Minibinder variants against glutathione S-transferase kappa

The target was glutathione S-transferase kappa from leotiomyceta: MAAPKITLYFDVVSPFAHIAFHVLKHSPTFAKCDITYVPIFLGGLLKACGSTPPIQIKNKAQWINQERRRWARYFSVPIVEKTPPGFPALTVAPQRALCAISKKAPERFVPAVEALFQSYWVEGNGQIGQPEGFGPVLEKVLGKDSTEQILKAMSQYEAKSLLLANTDRAFKSGAFGLPWFECTNPKGETEGFWGIDHLGQVAEFLGLDRSLDKGFRAVL

The starting binder was: DKNFYKAIKELIKYAKKYHRDPDKVYRILKKIIKRLGIKDPADIKILYGSAYFLLDYFEYLAN

Here is the predicted structure of the unmutated complex.
């Protein structure tokens, strides 16, 4: 019988993608799943969807700040109380670096994703989008020599085109925002889900035991 | 590439300053791309996607 499959499309800039990544990696509810993490460029996804120009909804930034803290609390995910300085960072460079890592050092990809989310959303590194900010983070995961190779590779055609192709893949699967979960159940049926508040439906679709994680009580 | 990162920094500055006038931000971005000699299509695509993201974000923070 095929393991349940989840593809998480993510960008380091998204606090909800941070929460989603942490839950999928650590929650016993998802322990049986074959999980693939795909770096995308959120700005490109939003543009491809033709999202309406900025919405003039007062209080929306405050709502997002409350929601990220609520969902982090529900699932016991570490997260900064205040948004990182200069939010939002433009995270295209670290996302390109992750694409390079996925090809050149795949065994270090998940640790690198974790380290970048940790640095930005737990430690508040406002320089995460710049080589001076994300480079030292990657050095702790890859070592100095491998990081130098990644910093070269991320500026080359393969990494640049992979980030764009990943973004297009997310769009074609139905994504219009992050986190996006592309899920295949044991019957071979595939469905997309948007948002941390849909993790309960993801678990149900995949036939998983939500009772293994107290965080799901918030979505009952 | 130093010019790509310079373009990113300038775009953040002008998107924040002129978020209420998106057309102006896109005109400024076009001039930044030309002045800094940014020719790689992947970088240009990222810069326009970044402008879209920043304008959406700054506009809704302001209101």
């Amino acid at each position: 019988m095929a393991a349940p499959k989840i593809t998480l499309y993510f960008d380091v800039v998204s606090p909800f993608a941070h929460i989603a990544f942490h839950v999928l990696k650590h929650s016993p509810t998802f322990a049986k799943c074959d999980i693939t993490y795909v770096p995308i460029f959120l700005g490109g996804l939003l543009k491809a969807c033709g999202s309406t120009p900025p919405i003039q909804i007062k209080n929306k930034a405050q709502w997002i700040n409350q929601e990220r803290r609520r969902w982090a609390r529900y699932f016991s995910v570490p997260i900064v109380e205040k948004t990182p300085p200069g939010f939002p960072a433009l995270t295209v460079a670290p996302q390109r670096a992750l694409c390079a890592i996925s090809k050149k050092a795949p065994e270090r990809f998940v640790p690198a994703v974790e380290a970048l989310f940790q640095s930005y959303w737990v430690e508040g590194n406002g320089q995460i989008g710049q080589p001076e900010g994300f480079g030292p983070v990657l050095e702790k995961v890859l070592g100095k020599d491998s990081t130098e190779q990644i910093l070269k590779a991320m500026s080359q055609y393969e990494a640049k085109s992979l980030l764009l192709a990943n973004t297009d893949r997310a769009f074609k699967s139905g994504a219009f925002g992050l986190p996006w979960f592309e899920c295949t159940n044991p019957k071979g049926e595939t469905e997309g889900f948007w948002g941390i508040d849909h993790l309960g439906q993801v678990a149900e679709f995949l036939g998983l035991d939500r009772s293994l994680d107290k965080g799901f009580r918030a979505v009952l | 590439d130093k010019n790509f990162y310079k373009a990113i920094k300038e775009l953040i500055k002008y998107a924040k300053k002129y978020h209420r006038d998106p057309d102006k931000v896109y005109r400024i971005l076009k001039k930044i791309i030309k002045r800094l000699g940014i020719k790689d299509p992947a970088d240009i695509k990222i810069l326009y996607g970044s402008a879209y993201f920043l304008l959406d974000y700054f506009e809704y923070l302001a209101n």

All structures and binding effects described here were predicted by computation, and none was measured in an experiment.

1. The first variant changed binder Ile46 to Arg, and predicted affinity fell relative to the starting design, which remained the baseline. From helix 3, the isoleucine had rested against target Phe41, Val92 and Leu164. With arginine, the binder could not be placed reliably, plausibly because this nonpolar patch was a poor home for a long, charged side chain.

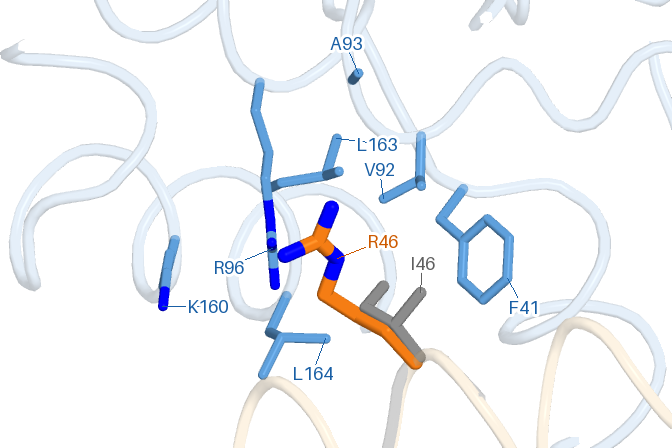
Ile46 to Arg, overlaid on the baseline pose, with the old side chain gray, the new one orange and target residues, including Phe41, Val92 and Leu164, blue. These views use one predicted model apiece and draw its polar contacts as dashes; the text follows the consensus of the predictions, so the two can differ.

2. Changing binder Tyr60 to Trp left predicted binding about the same, and the edit was not kept. Near the end of helix 3, tyrosine had touched target Ala61, whereas the larger ring lay against target Pro54 and Lys60. The exchange appeared to be an even one.

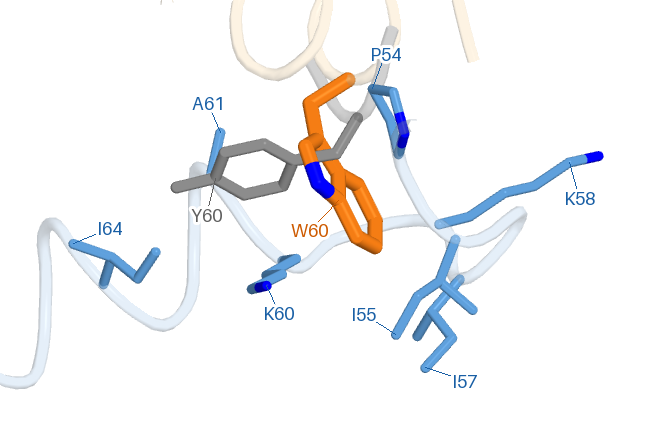
Tyr60 to Trp, beside target Pro54, Lys60 and Ala61.

3. Binder Phe53 to Gln, in helix 3, made little difference to predicted affinity, so the baseline stood. The ring had contacted target Val13, Leu42, Gly43, Pro88 and Leu90. Glutamine reached only Gly43 but hydrogen-bonded to its backbone, while binder Lys9 gained contact with target Gln130. These additions may have offset the lost nonpolar packing.

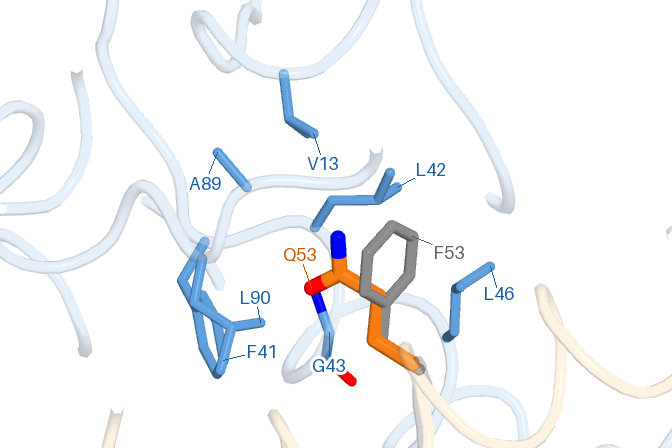
Phe53 to Gln, among target Val13, Leu42, Gly43 and Leu90.

4. The edit of binder Asp43 to Gln was predicted to destabilize the complex severely and was dropped. This helix 3 aspartate had formed salt bridges with target Arg96 and Lys160, and without it no dependable bound arrangement emerged. Since glutamine can form hydrogen bonds but is neutral, the negative charge was probably what mattered.

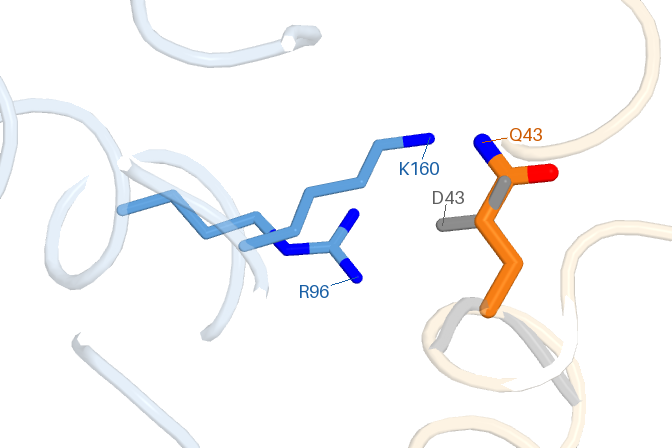
Asp43 to Gln, overlaid on the baseline pose near target Arg96 and Lys160.

5. With binder Phe4 to Leu, in helix 1, predicted affinity held steady and the baseline was retained. Phenylalanine had leaned on target Val92, while leucine only grazed target Arg96. The ring's contact therefore seemed to contribute little.

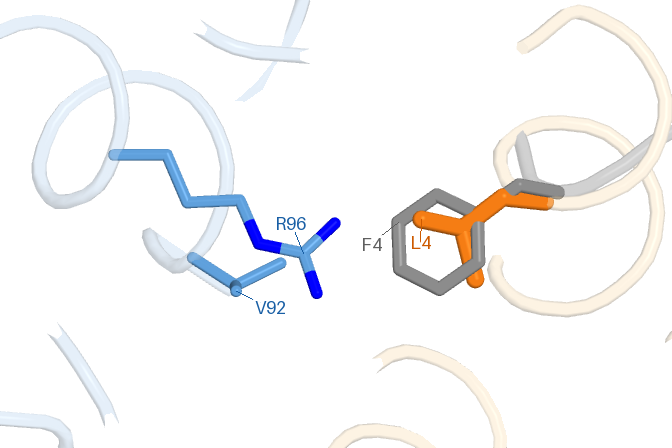
Phe4 to Leu, next to target Val92 and Arg96.

6. Binder Tyr52 to Asp was predicted to diminish binding and was set aside. From helix 3, tyrosine had lain against target Leu46 and Lys47 and hydrogen-bonded to the backbone of target Ser51. The variant's placement was uncertain, but a short carboxylate would likely supply neither the ring's broad surface nor its hydrogen-bond donor.

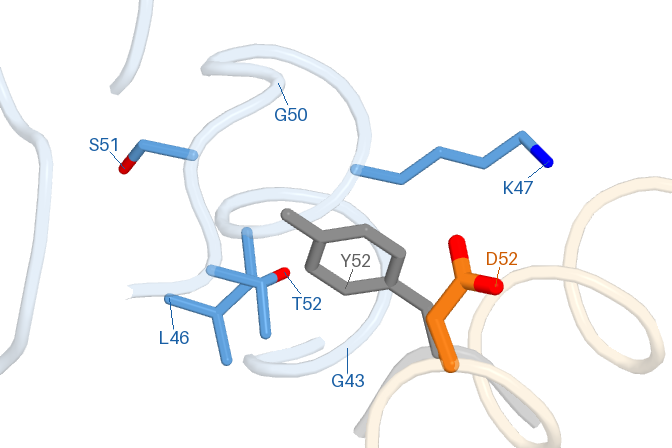
Tyr52 to Asp, with target Leu46, Lys47 and Ser51.

7. Changing binder Tyr5 to Leu had no clear effect on predicted binding and was not adopted. This helix 1 position lost its contact with target Ala93 but kept the one with target Pro131. A smaller nonpolar side chain was apparently enough.

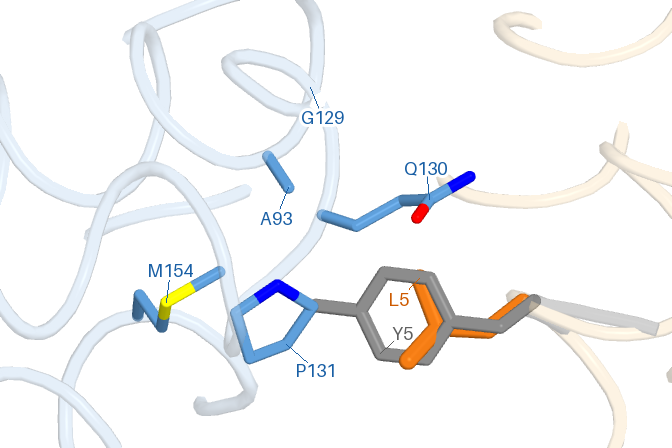
Tyr5 to Leu, near target Ala93 and Pro131.

8. When binder Tyr52 was changed to Gln, predicted affinity fell, and tyrosine stayed. The modelled complex was too uncertain to show what replaced the contacts with target Leu46, Lys47 and Ser51. Glutamine is neutral and can donate hydrogen bonds, which suggested that the earlier aspartate had suffered from the missing ring and not simply from its charge.

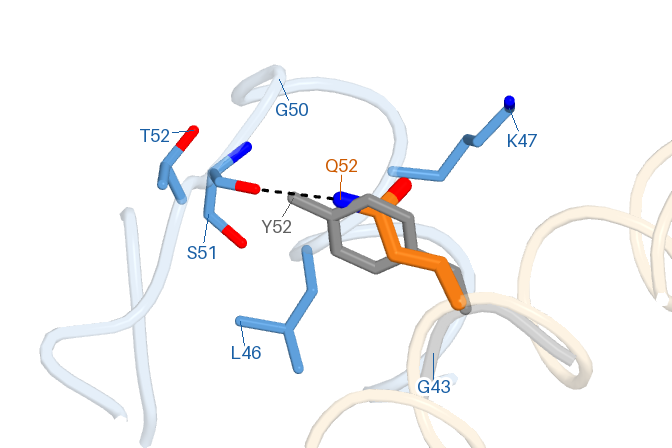
Tyr52 to Gln, alongside target Leu46, Lys47 and Ser51.

9. Binder Ile12 to Lys, in helix 1, was predicted to boost binding, and this variant became the baseline. Isoleucine had touched target Leu90, whereas lysine hydrogen-bonded to the backbone of target Gly86 and Pro88. Its long reach and terminal amino group probably suited the carbonyl oxygens of that loop. Binder Tyr60 also gained hydrogen bonds to the backbone of target Lys60 and Ala61, which may have contributed.

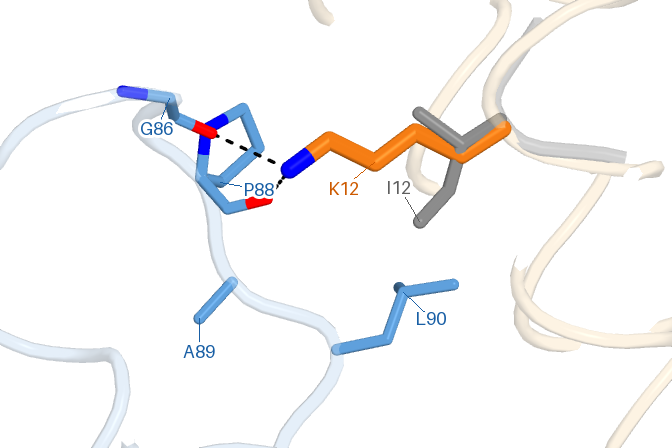
Ile12 to Lys, beside target Gly86, Pro88 and Leu90.

10. The edit of binder Asp40 to Leu sent predicted affinity sharply down and was discarded. In the loop before helix 3, aspartate had made a salt bridge with target Lys160. Leucine could not pair with that charge, and the variant found no convincing position on the target. As at binder position 43, an acidic side chain appeared important.

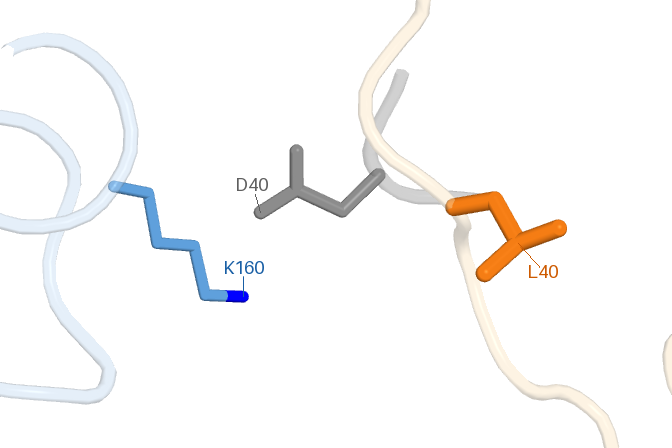
Asp40 to Leu, overlaid on the baseline pose beside target Lys160.

11. Binder Tyr60 to Ser was predicted to stabilize the complex greatly, and it joined Lys12 in the baseline. Tyrosine had contacted target Pro54, Lys60 and Ala61, hydrogen-bonding to the backbone of the latter two. Serine gave up Pro54, but its own backbone hydrogen-bonded to that of target Asn59, Lys60 and Ala61. Helix 2 also engaged, with binder Pro22 meeting target Pro53 and binder Tyr26 meeting target Thr52 and Pro53. A small side chain may have let the binder settle closer than either tyrosine or tryptophan allowed.

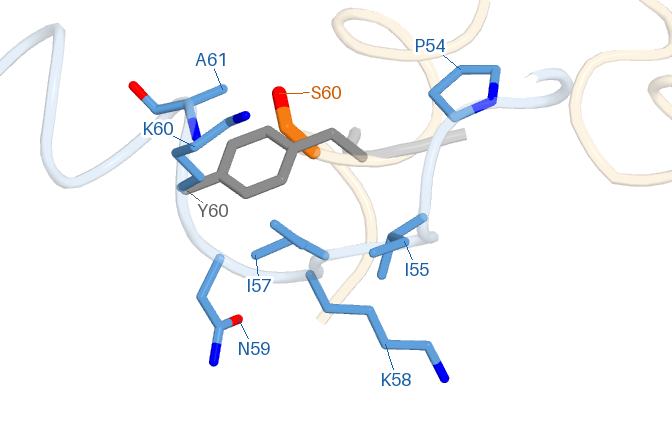
Tyr60 to Ser, with target Pro54, Asn59, Lys60 and Ala61.

12. Changing binder Tyr52 to Leu lowered predicted affinity, so the baseline stood. Leucine still touched target Leu46, Lys47, Ser51 and Pro54, but lost the contact with Gly50 and the hydrogen bond to Ser51. Although binder Phe53 gained target Leu46, binder Pro22 and Tyr26 parted from target Pro53, and binder Asp56 from target Pro54. Nonpolar bulk alone seemed insufficient to hold this target loop.

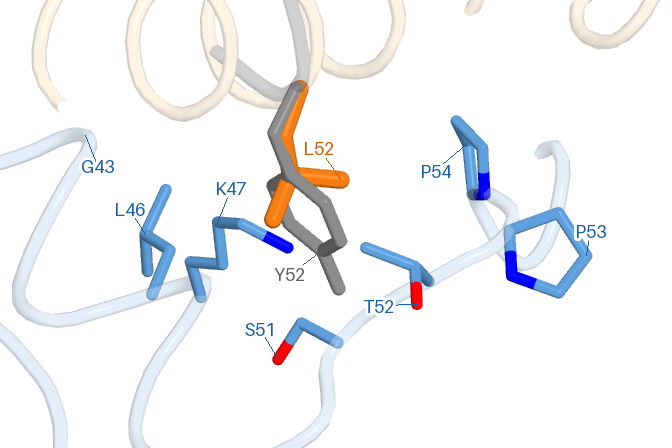
Tyr52 to Leu, among target Leu46, Lys47, Ser51 and Pro54.

13. Binder Asp1 to Gln was essentially neutral for predicted binding and was not carried forward. The N-terminal aspartate had hydrogen-bonded to target Ser155, whereas glutamine merely brushed target Ser155 and Lys160. Binder Ala62 also lost contact with target Lys58. These interactions at the ends of the binder appeared dispensable.

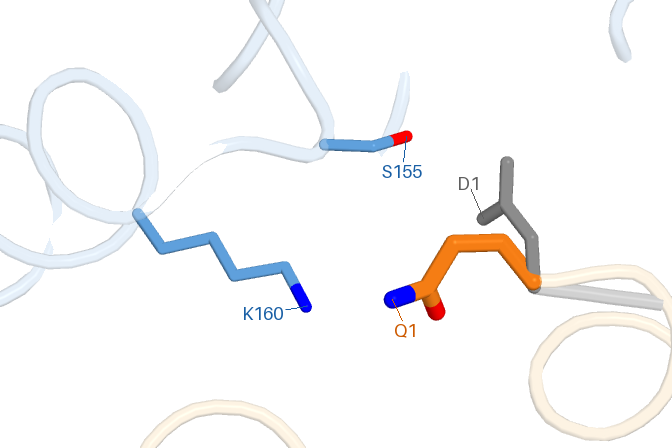
Asp1 to Gln, near target Ser155 and Lys160.

14. The helix 3 edit of binder Asp56 to Lys was predicted to diminish binding greatly and was rejected. Aspartate had touched target Pro54 and formed a salt bridge with target Lys60, while lysine found no lasting partner. The helix 2 contacts with target Thr52 and Pro53 also disappeared, though binder Phe53 gained target Leu46. Repulsion between the two lysines may have unsettled this side of the interface.

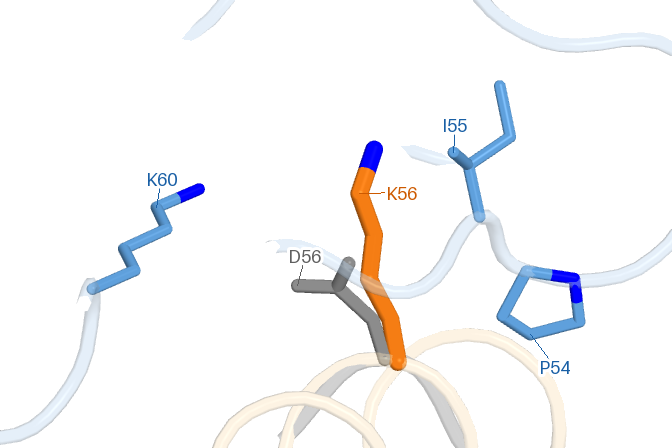
Asp56 to Lys, beside target Pro54, Ile55 and Lys60.

15. With binder Glu59 to Lys, predicted affinity rose, and the edit entered the baseline. Late in helix 3, glutamate had contacted only target Gln56, whereas lysine lay along target Pro54, Ile55 and Gln56, probably helped by its longer hydrocarbon stem. Binder Leu61 and Ala62 lost their respective contacts with target Ala61 and Lys58. The salt bridge from binder Asp56 to target Lys60 went too, suggesting that its loss alone did not explain the previous variant.

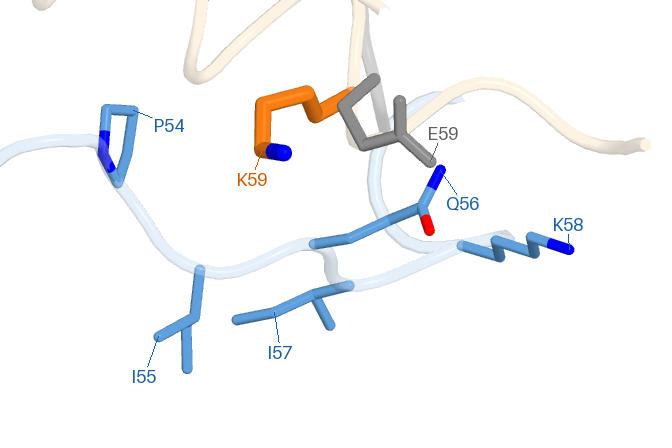
Glu59 to Lys, alongside target Pro54, Ile55 and Gln56.

16. Binder Pro22 to Ser, in helix 2, left predicted affinity roughly level, and proline was retained. Either residue touched target Pro53. Binder Lys9, Tyr26 and Lys59 lost contact with target Gln130, Thr52 and Ile55, respectively, and the contacts did not explain why this carried no clear cost.

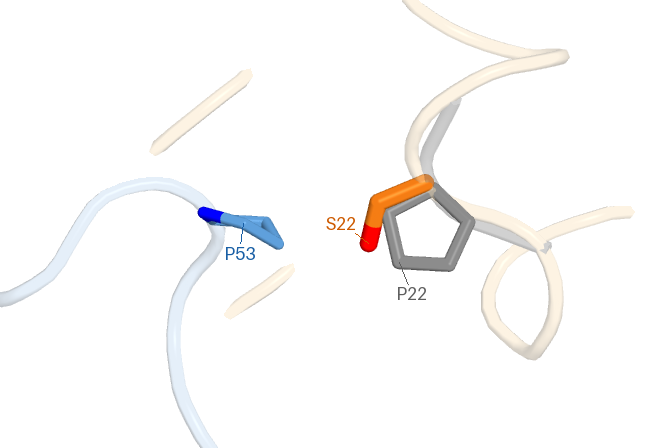
Pro22 to Ser, next to target Pro53.

17. Changing binder Tyr52 to His produced no appreciable shift in predicted binding, and the baseline was kept. Histidine maintained contact with target Leu46, Lys47 and Pro54 and hydrogen-bonded to the backbone of Leu46 instead of Ser51, while binder Lys59 lost target Pro54. Unlike aspartate, glutamine and leucine, it shared tyrosine's combination of a flat ring and a hydrogen-bond donor, which may be why it was tolerated.

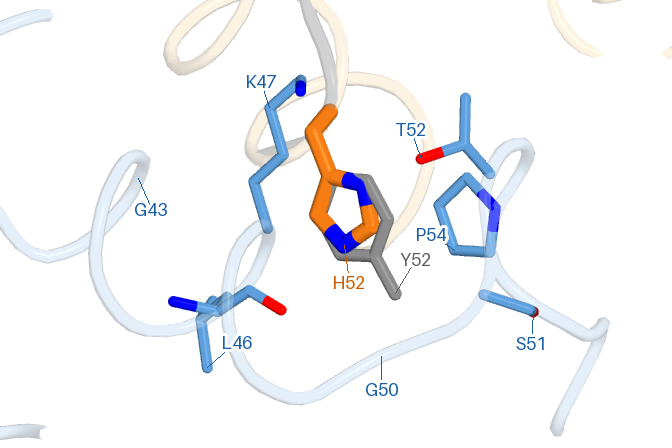
Tyr52 to His, with target Leu46, Lys47, Ser51 and Pro54.

The best design overall carried Ile12 to Lys, Glu59 to Lys and Tyr60 to Ser. Its interface was modelled with confidence, and its predicted affinity was far above that of the start.

Its sequence was: DKNFYKAIKELKKYAKKYHRDPDKVYRILKKIIKRLGIKDPADIKILYGSAYFLLDYFKSLAN

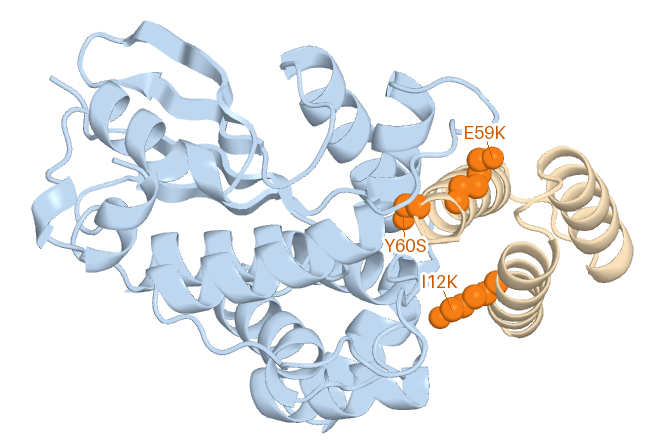
The final complex, with the target pale blue, the binder pale orange and the changed side chains, Lys12, Lys59 and Ser60, as orange spheres.

The predictions favored an interface built around binder helix 3 and the loop leading into it. At one end, they called for acidic side chains at binder positions 40 and 43, facing the basic patch of target Arg96 and Lys160, and a nonpolar one at position 46, against target Phe41 and Val92. Farther along, they preferred a hydrogen-bonding ring, tyrosine or histidine, at binder position 52.

The predicted gains came along the target's loops. Lysine at binder position 12 reached the backbone of target Gly86 and Pro88, and lysine at 59 lay along target Pro54 to Gln56. The largest gain came with a small serine at binder position 60, where the two backbones paired. Binder positions 1, 4, 5, 22 and even the well-connected 53 each tolerated the one replacement tried.

The edits to avoid, by these predictions, were those that removed the negative charge at binder position 40 or 43, introduced a positive charge at 46 or 56, or took the ring away from 52.